Editing a nanobody against a Corallococcus YCII-related protein

The target is a YCII-related domain-containing protein from Corallococcus, possibly a single domain of it: MSTDGTYLAVFLSNKMSPRWRAWYAMSDDERRAKDEEGFSALRAWDEKHRDVIVYEGGPLGKTKRTSPDGVADVVNELTVFVVVRAPSHEAAAKLFENHPHFTIFPCDAVDVMPLLSGLPKA

The starting nanobody, numbered sequentially along its chain rather than by an antibody scheme: QVQLQESGGGLVQAGGSLRLSCAASGTVSRLSPMGWYRQAPGKEREFVATIDYEGNTAYADSVKGRFTISRDNAKNTVYLQMNSLKPEDTAVYYCAVDDEDDPYSPYWGQGTQVTVSS

Predicted starting complex, target first:
Amino acid sequence: MSTDGTYLAVFLSNKMSPRWRAWYAMSDDERRAKDEEGFSALRAWDEKHRDVIVYEGGPLGKTKRTSPDGVADVVNELTVFVVVRAPSHEAAAKLFENHPHFTIFPCDAVDVMPLLSGLPKA
Amino acid sequence: QVQLQESGGGLVQAGGSLRLSCAASGTVSRLSPMGWYRQAPGKEREFVATIDYEGNTAYADSVKGRFTISRDNAKNTVYLQMNSLKPEDTAVYYCAVDDEDDPYSPYWGQGTQVTVSS
């Protein structure tokens, strides 16, 4: 199996981290101002990188976990995702340096992983 | 609909103790971290303590060793035991919980006043 230069980026958030605690401490007015600034910056980031975005993705909601024991409600750190194309794994990761999810919104990190080949086609 | 109800505030002399409670009702997630924040007049709201479903905790430096957060998951209730209270602890104390559908916008209680006299 091989990658075709496509990478999954998943932003991670620990809701007990100092960044999230500071976010929660803001007033409604402060948070609203940050939202407006943040959405403007995200639109600018998306426009700048339009030609490498494979799937826009977006914020992730509640988590259901399916396992041999059935379906359960769980919490994880996965907050936002996007799929991008890049000439290398390092190049893909560098796309997210200084991303608005870190500079304005309180995400703690982003994991960037190559999409590997799926099941063989018949 | 989510409701958070704080209780246990009041007037206490410096060195005294208070125990705050916050009960969550409605559709709030029992798995989300719950926490306490406080706001003194003319100041920004500040973090005090937080606890997750598994019992992991974090505290502001200003309250470590004096305050203890705990949680009853079956009742979806969080508690804050405040010992060795100081006048600078005077504030309105707010309970907060994460909204699973929009974690950037937590739910807040109406707050309970804590006043520490010297």
């Amino acid at each position: 199996m091989s990658t075709d230069g496509t990478y999954l980026a998943v932003f991670l958030s620990n809701k007990m981290s100092p960044r999230w605690r500071a976010w929660y401490a803001m007033s409604d007015d402060e948070r609203r101002a940050k939202d407006e600034e943040g959405f403007s910056a995200l639109r600018a980031w998306d426009e700048k990188h339009r030609d490498v975005i494979v799937y826009e993705g977006g914020p992730l909601g509640k988590t259901k976990r399916t396992s041999p024991d059935g379906v359960a409600d769980v919490v994880n750190e996965l907050t936002v995702f996007v799929v991008v194309r890049a000439p290398s794994h390092e190049a893909a990761a560098k796309l997210f340096e200084n991303h608005p999810h870190f500079t304005i919104f309180p995400c703690d990190a982003v994991d960037v992983m190559p999409l590997l080949s799926g099941l063989p086609k018949a | 609909q989510v409701q958070l109800q704080e209780s246990g505030g009041g007037l206490v002399q410096a060195g005294g103790s208070l125990r705050l409670s916050c009960a969550a009702s409605g559709t709030v997630s029992r798995l989300s971290p719950m926490g306490w924040y406080r706001q003194a007049p003319g100041k920004e709201r500040e973090f005090v303590a937080t606890i997750d479903y598994e019992g992991n905790t974090a505290y502001a430096d200003s309250v470590k060793g004096r305050f203890t957060i705990s949680r009853d998951n079956a009742k979806n209730t969080v508690y804050l035991q405040m010992n060795s209270l100081k006048p600078e602890d005077t504030a309105v104390y707010y309970c907060a919980v994460d909204d699973e559908d929009d974690p950037y916008s937590p739910y807040w209680g109406q707050g309970t006043q804590v006043t520490v006299s010297s």

Every structure and every statement about binding here came from computation, not from experiment.

Candidate 1. The edit Y104R replaced a tyrosine in the nanobody's CDR3. It had packed against the target's W20, W23, F105 and P106 and made a backbone hydrogen bond to W23. For Y104R, the model expected binding to hold about level, and the starting design remained the parent sequence. The arginine found no stable partner, and the binder's P33 lost the target's M16. However, the binder's D99 formed a salt bridge with the target's K62, and its D101 packed against that lysine and hydrogen-bonded to its backbone. These gains may have offset the loss of the aromatic ring.

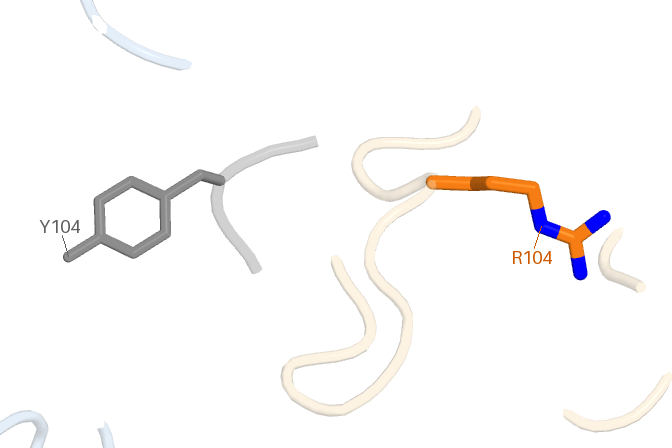
Y104R with the old binder laid onto the new pose, the old side chain in gray and the new in orange; target residues, blue in these close-ups, are too distant to be drawn here. The close-ups each come from a single predicted structure, whose polar contacts are dashed; the text counts only contacts that most of the models share.

Candidate 2. L31D/Y104R combined the same arginine with an edit in CDR1, where the binder's L31 had rested on the target's D73, V74 and V75. The predicted direction for binding was steeply downward, and the parent sequence was kept. The model could not place this variant with confidence, so no new contacts could be read. Because Y104R alone had been tolerated, suspicion fell on L31D, alone or in combination. Aspartate would put a negative charge beside two valines and an acidic residue.

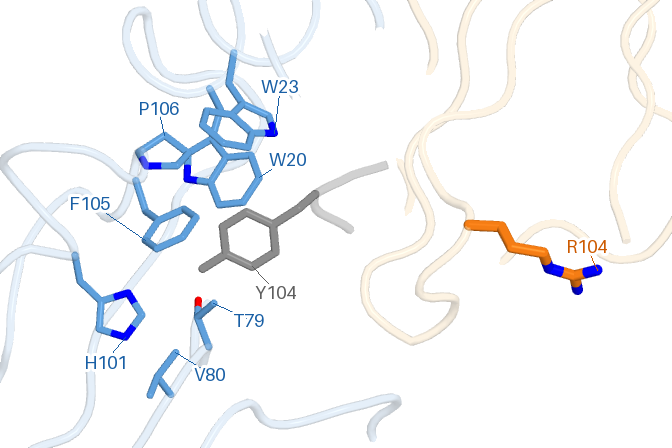
Y104R, with the variant laid onto the earlier design's pose, shown with the target's W20, W23, H101, F105 and P106.

Candidate 3. L31E changed only the CDR1 leucine that lay against the target's D73, V74 and V75. For this variant, the predicted strength of binding shrank sharply, and the edit was dropped. Again no reliable pose emerged, and this time one acidic residue was enough. Glutamate probably made a poor cover for the valines and may also have been repelled by D73.

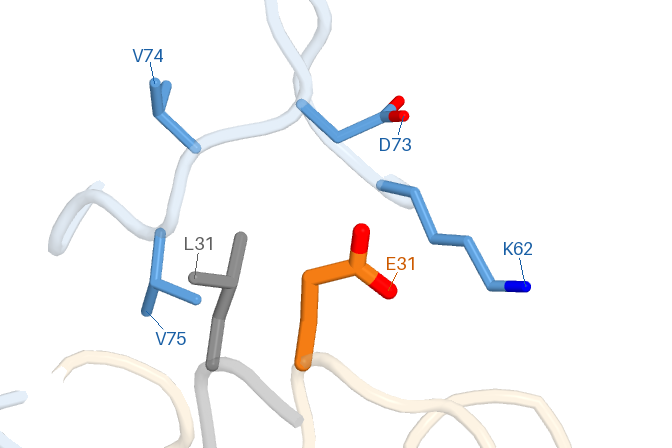
L31E beside the target's K62, D73, V74 and V75.

Candidate 4. P103L altered a CDR3 proline that had only grazed the target's K15, W20 and Y24. Under P103L, the modelled interface became stronger, and this variant became the parent sequence. The leucine packed against the target's P59, in a loop, and T79, in a strand. Next door, the binder's Y104 added contacts with the target's H101 and C107. The longer nonpolar side chain seems to have filled space that proline could not reach, and removing the ring may have let the loop settle better.

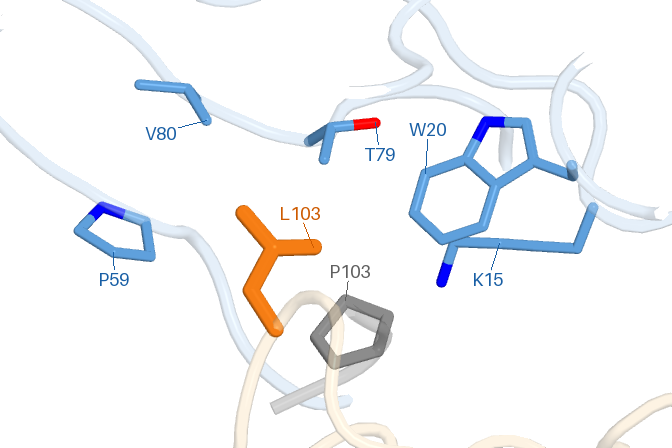
P103L, with the old binder laid onto the new pose, among the target's K15, W20, P59, T79 and V80.

Candidate 5. N56K placed a lysine in CDR2, where the asparagine had made only glancing contact with the target's M16. Introducing it brought no real shift in predicted binding, so the parent sequence stood. The lysine was just as loosely engaged with M16. This position probably lay too near the edge of the interface for the added charge to matter.

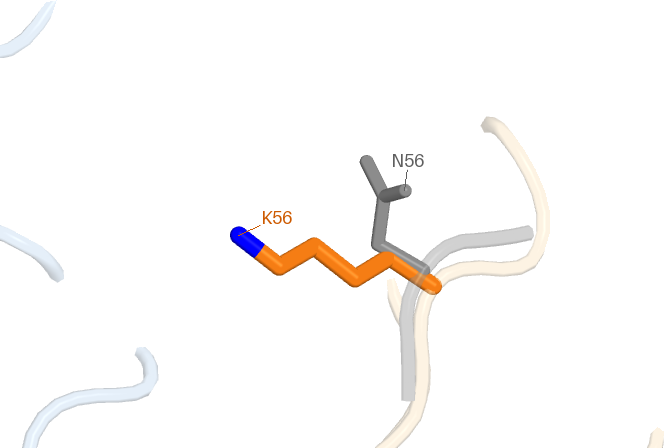
N56K, with no target residue near enough to be drawn.

Candidate 6. T50M lengthened a CDR2 residue that packed against the target's M16. The model expected binding to stay about the same, and the edit was not carried forward. Methionine kept M16 and also reached the target's Y24, while the binder's framework residue Y37 gained a hydrogen bond to the backbone of the target's R21. There was evidently room for a larger side chain, but the extra contacts did not translate into a predicted gain.

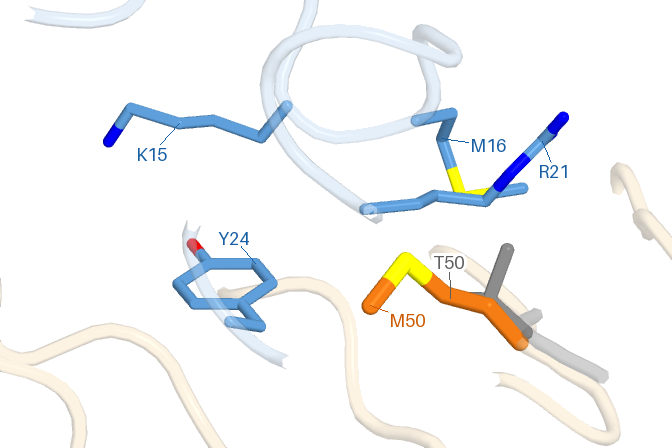
T50M with the target's K15, M16, R21 and Y24.

Candidate 7. D98P removed a CDR3 aspartate that packed against the target's K15 and Y24, with a salt bridge to the first and a hydrogen bond to the second. The computed direction for binding was upward, and D98P joined P103L in the parent sequence. Proline gave up both polar bonds but kept the packing. The binder's L103 gained contact with the target's W20, and the salt bridge to the target's K62 passed from the binder's D101 to its E100. Proline may have steadied the loop in a useful shape. It may also have avoided the cost of stripping water from a charged group, which can cancel the benefit of a salt bridge.

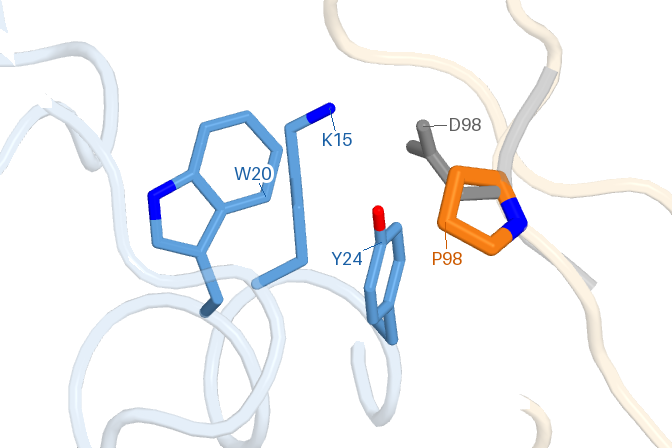
D98P with the target's K15, W20 and Y24.

Candidate 8. D52S/P106A edited two of the binder's loops. In CDR2, D52 had packed against the target's M16, and in CDR3, P106 had lain against Y24 and R31 on the target's helical surface. For this variant, the predicted strength of binding grew, and both edits entered the parent sequence. Serine kept M16, and alanine kept only Y24. The binder's framework R45 no longer sat close to the like-charged target R31, and it hydrogen-bonded to the backbone of Y24. The binder's Y104 gained a backbone hydrogen bond to R31, although E100 lost its salt bridge with the target's K62. The smaller residues may have allowed a better fit against the helical surface, but neither edit was tried alone, so the credit could not be divided.

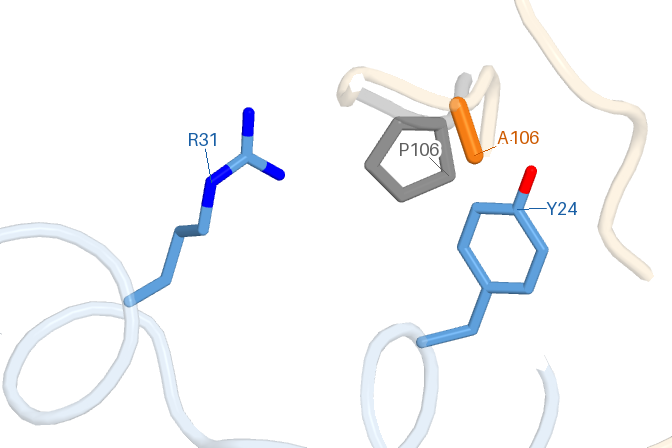
P106A beside the target's Y24 and R31.

Candidate 9. T50V/L103V put valine at two binder positions. T50 had contacted the target's M16, and L103 its W20, P59 and T79. Under these edits, the modelled interface became neither clearly stronger nor weaker, and the parent sequence was retained. V50 still packed against M16, which suggested that threonine's hydroxyl was dispensable. The shorter V103 kept P59 and T79 but lost W20. Those two remaining contacts may be the ones that matter most at 103, though opposing effects of the two edits could not be excluded.

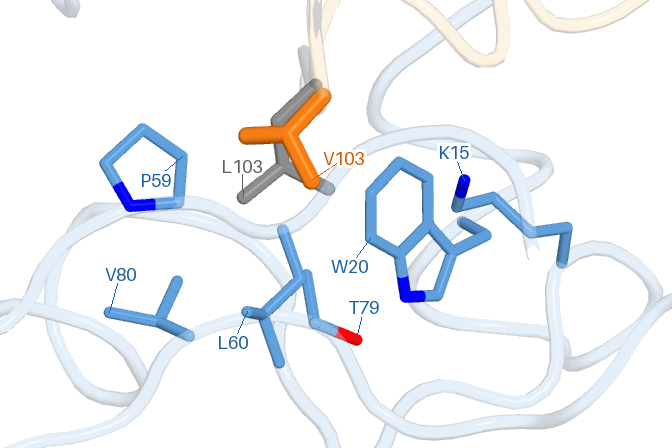
L103V among the target's K15, W20, P59, L60, T79 and V80.

Candidate 10. S105N replaced a CDR3 serine that hydrogen-bonded to the target's R31. The result was no appreciable shift in predicted binding, and serine stayed. Asparagine lost the hydrogen bond and merely brushed the target's Y24 and R31. The bond was apparently worth little, as is common where water can serve as an alternative partner.

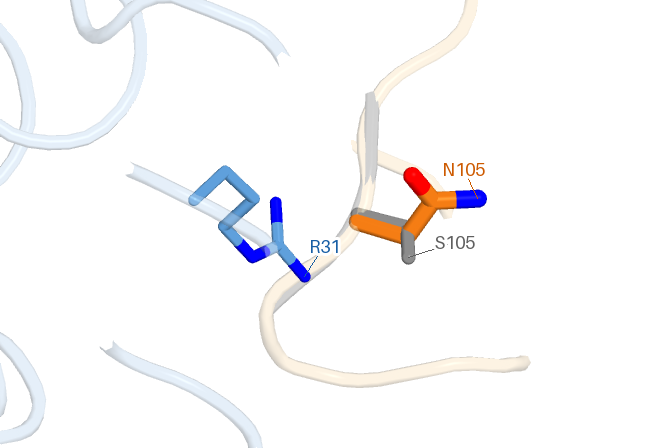
S105N next to the target's R31.

Candidate 11. S32V/P33E changed adjacent CDR1 residues. S32 had scarcely reached the target's V75, while P33 had packed against its M16. The model expected binding to hold roughly steady, and neither edit was adopted. V32 made no lasting contact. E33 packed against the target's K15 and M16, but formed no salt bridge with the lysine. Meanwhile the binder's S52 lost M16 and its P98 lost Y24, so gains and losses may have cancelled.

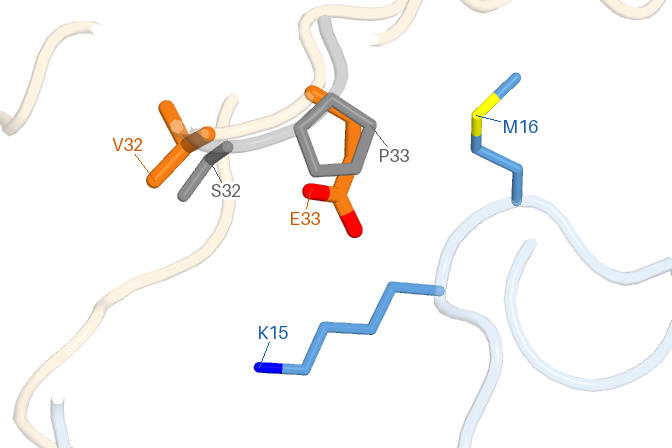
S32V/P33E with the target's K15 and M16.

Candidate 12. Y104S removed the ring from the binder's most widely connected residue. In this parent sequence, Y104 packed against the target's W20, W23, H101, F105, P106 and C107. It also hydrogen-bonded to H101 and made backbone hydrogen bonds with W23 and R31. Predicted binding went sharply downward, and the tyrosine was kept. The nanobody shifted on the target, leaving S104 against Y24 with a backbone hydrogen bond to R21. Serine was probably too small to hold the loop in this largely aromatic pocket. Arginine had been tolerated here in candidate 1, but that was before the tyrosine gained several of these contacts, and new bonds to K62 may have compensated.

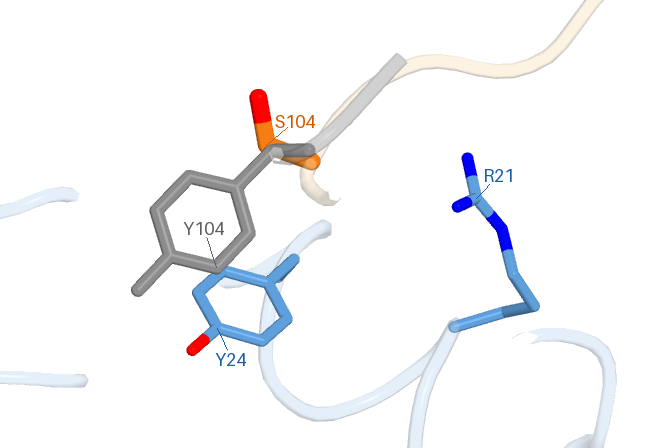
Y104S, with the old binder laid onto the new pose, near the target's R21 and Y24.

Candidate 13. A106K put a long, positively charged side chain in place of the CDR3 alanine that touched the target's Y24. The predicted strength of binding shrank, and alanine remained in the parent sequence. Lysine still packed against Y24, but brought its charge close to the target's R31. The binder's R45 lost its hydrogen bond to the Y24 backbone, and its L103 lost W20. Repulsion from the arginine, perhaps with added bulk, was the likely cause.

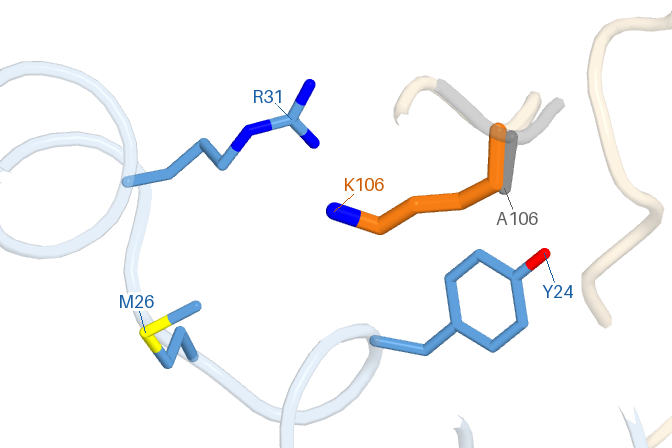
A106K with the target's Y24, M26 and R31.

Candidate 14. S52M/L103I changed the CDR2 serine lying against the target's M16 and the CDR3 leucine lying against its W20, P59 and T79. Under this pair, the modelled interface became much weaker, and both edits were discarded. M52 still touched M16. I103 kept W20 and T79, lost P59, and gained K15 and a backbone hydrogen bond to Y24. The binder's R45 lost its bond to the Y24 backbone, and Y104 lost its hydrogen bonds with the target's R31 and H101. Either bulk at 52 or isoleucine's shape at 103 could have unsettled the fit. Branching near the backbone was not a sufficient explanation, since valine shares that feature and had been tolerated at 103.

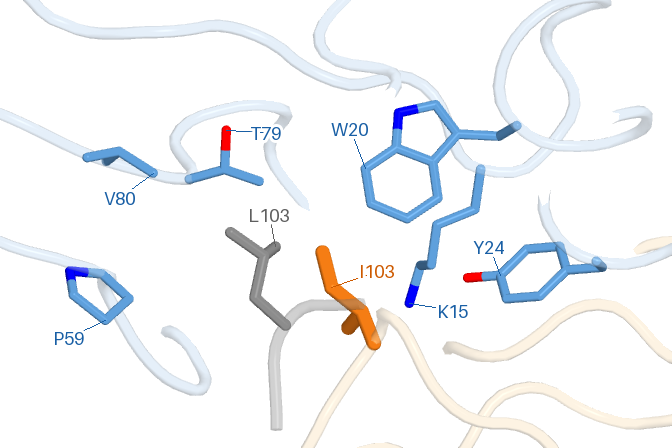
L103I among the target's K15, W20, Y24, P59, T79 and V80.

Candidate 15. S52Y placed an aromatic ring at the same CDR2 position, where serine contacted the target's M16. What followed was a decline in predicted binding, and the parent sequence was unchanged. The tyrosine packed against M16 and V75. The binder's Y53 also reached V75, and its E100 regained the salt bridge with the target's K62, but its P33 lost M16. The contacts gained did not explain the decline. A large residue may disturb the fit around M16, which would also be consistent with candidate 14.

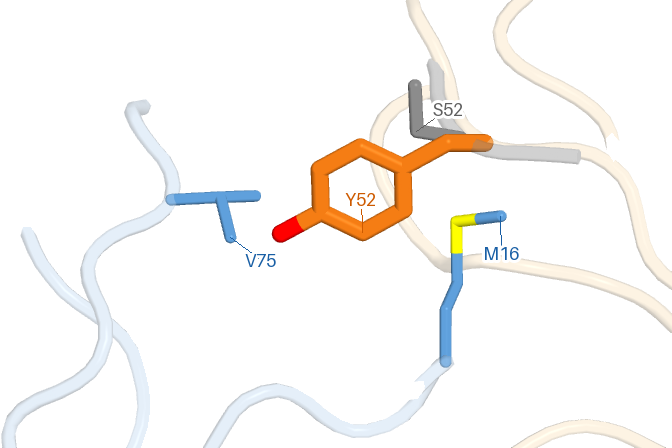
S52Y beside the target's M16 and V75.

Candidate 16. L31I exchanged the CDR1 leucine on the target's D73, V74 and V75 for its isomer. The model expected binding to remain about the same, and leucine was kept. Isoleucine preserved contact with all three residues. Set against the acidic edits at this position, the result suggested that nonpolar character mattered more than exact shape.

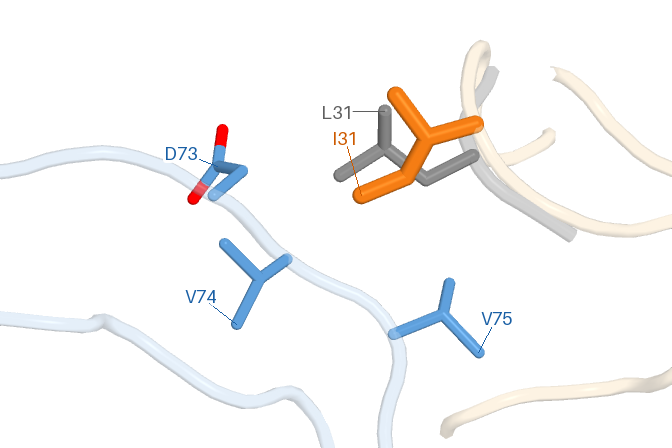
L31I with the target's D73, V74 and V75.

The best design was candidate 8, which carried D52S/D98P/P103L/P106A. It had a confidently modelled interface and was predicted to bind far better than the starting nanobody.

Its sequence: QVQLQESGGGLVQAGGSLRLSCAASGTVSRLSPMGWYRQAPGKEREFVATISYEGNTAYADSVKGRFTISRDNAKNTVYLQMNSLKPEDTAVYYCAVPDEDDLYSAYWGQGTQVTVSS

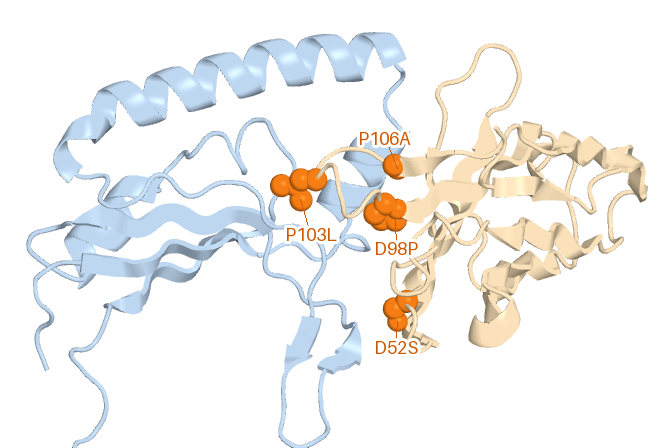
The whole final complex, with the target in pale blue, the binder in pale orange and the side chains that differ from the start as orange spheres.

Against this target, the predictions favor an interface built mainly on packing, with CDR3 at its center. They favor tyrosine at binder position 104, in the pocket lined by the target's W20, W23, H101, F105, P106 and C107. At 103 they favor a nonpolar side chain that reaches the target's P59 and T79, with leucine preferred and valine apparently acceptable. Proline at 98 suits the surface of K15 and Y24 better than aspartate does. In CDR1, position 31 calls for leucine or isoleucine against the target's D73, V74 and V75. Small residues at 52 and 106 were favored as a pair, facing the target's M16 and Y24. The framework residues Y37, R45, F47 and W108 also meet the target around R21 to M26, though none was varied.

The predictions disfavor an acid at binder position 31, a side chain as small as serine at 104, bulk at 52, and a positive charge at 106 beside the target's R31. Isoleucine at 103 remains suspect, having been tried only alongside S52M. The edits tried at 32, 33, 50, 56 and 105 made little predicted difference, and an extra contact or salt bridge was not by itself a reliable sign of better modelled binding.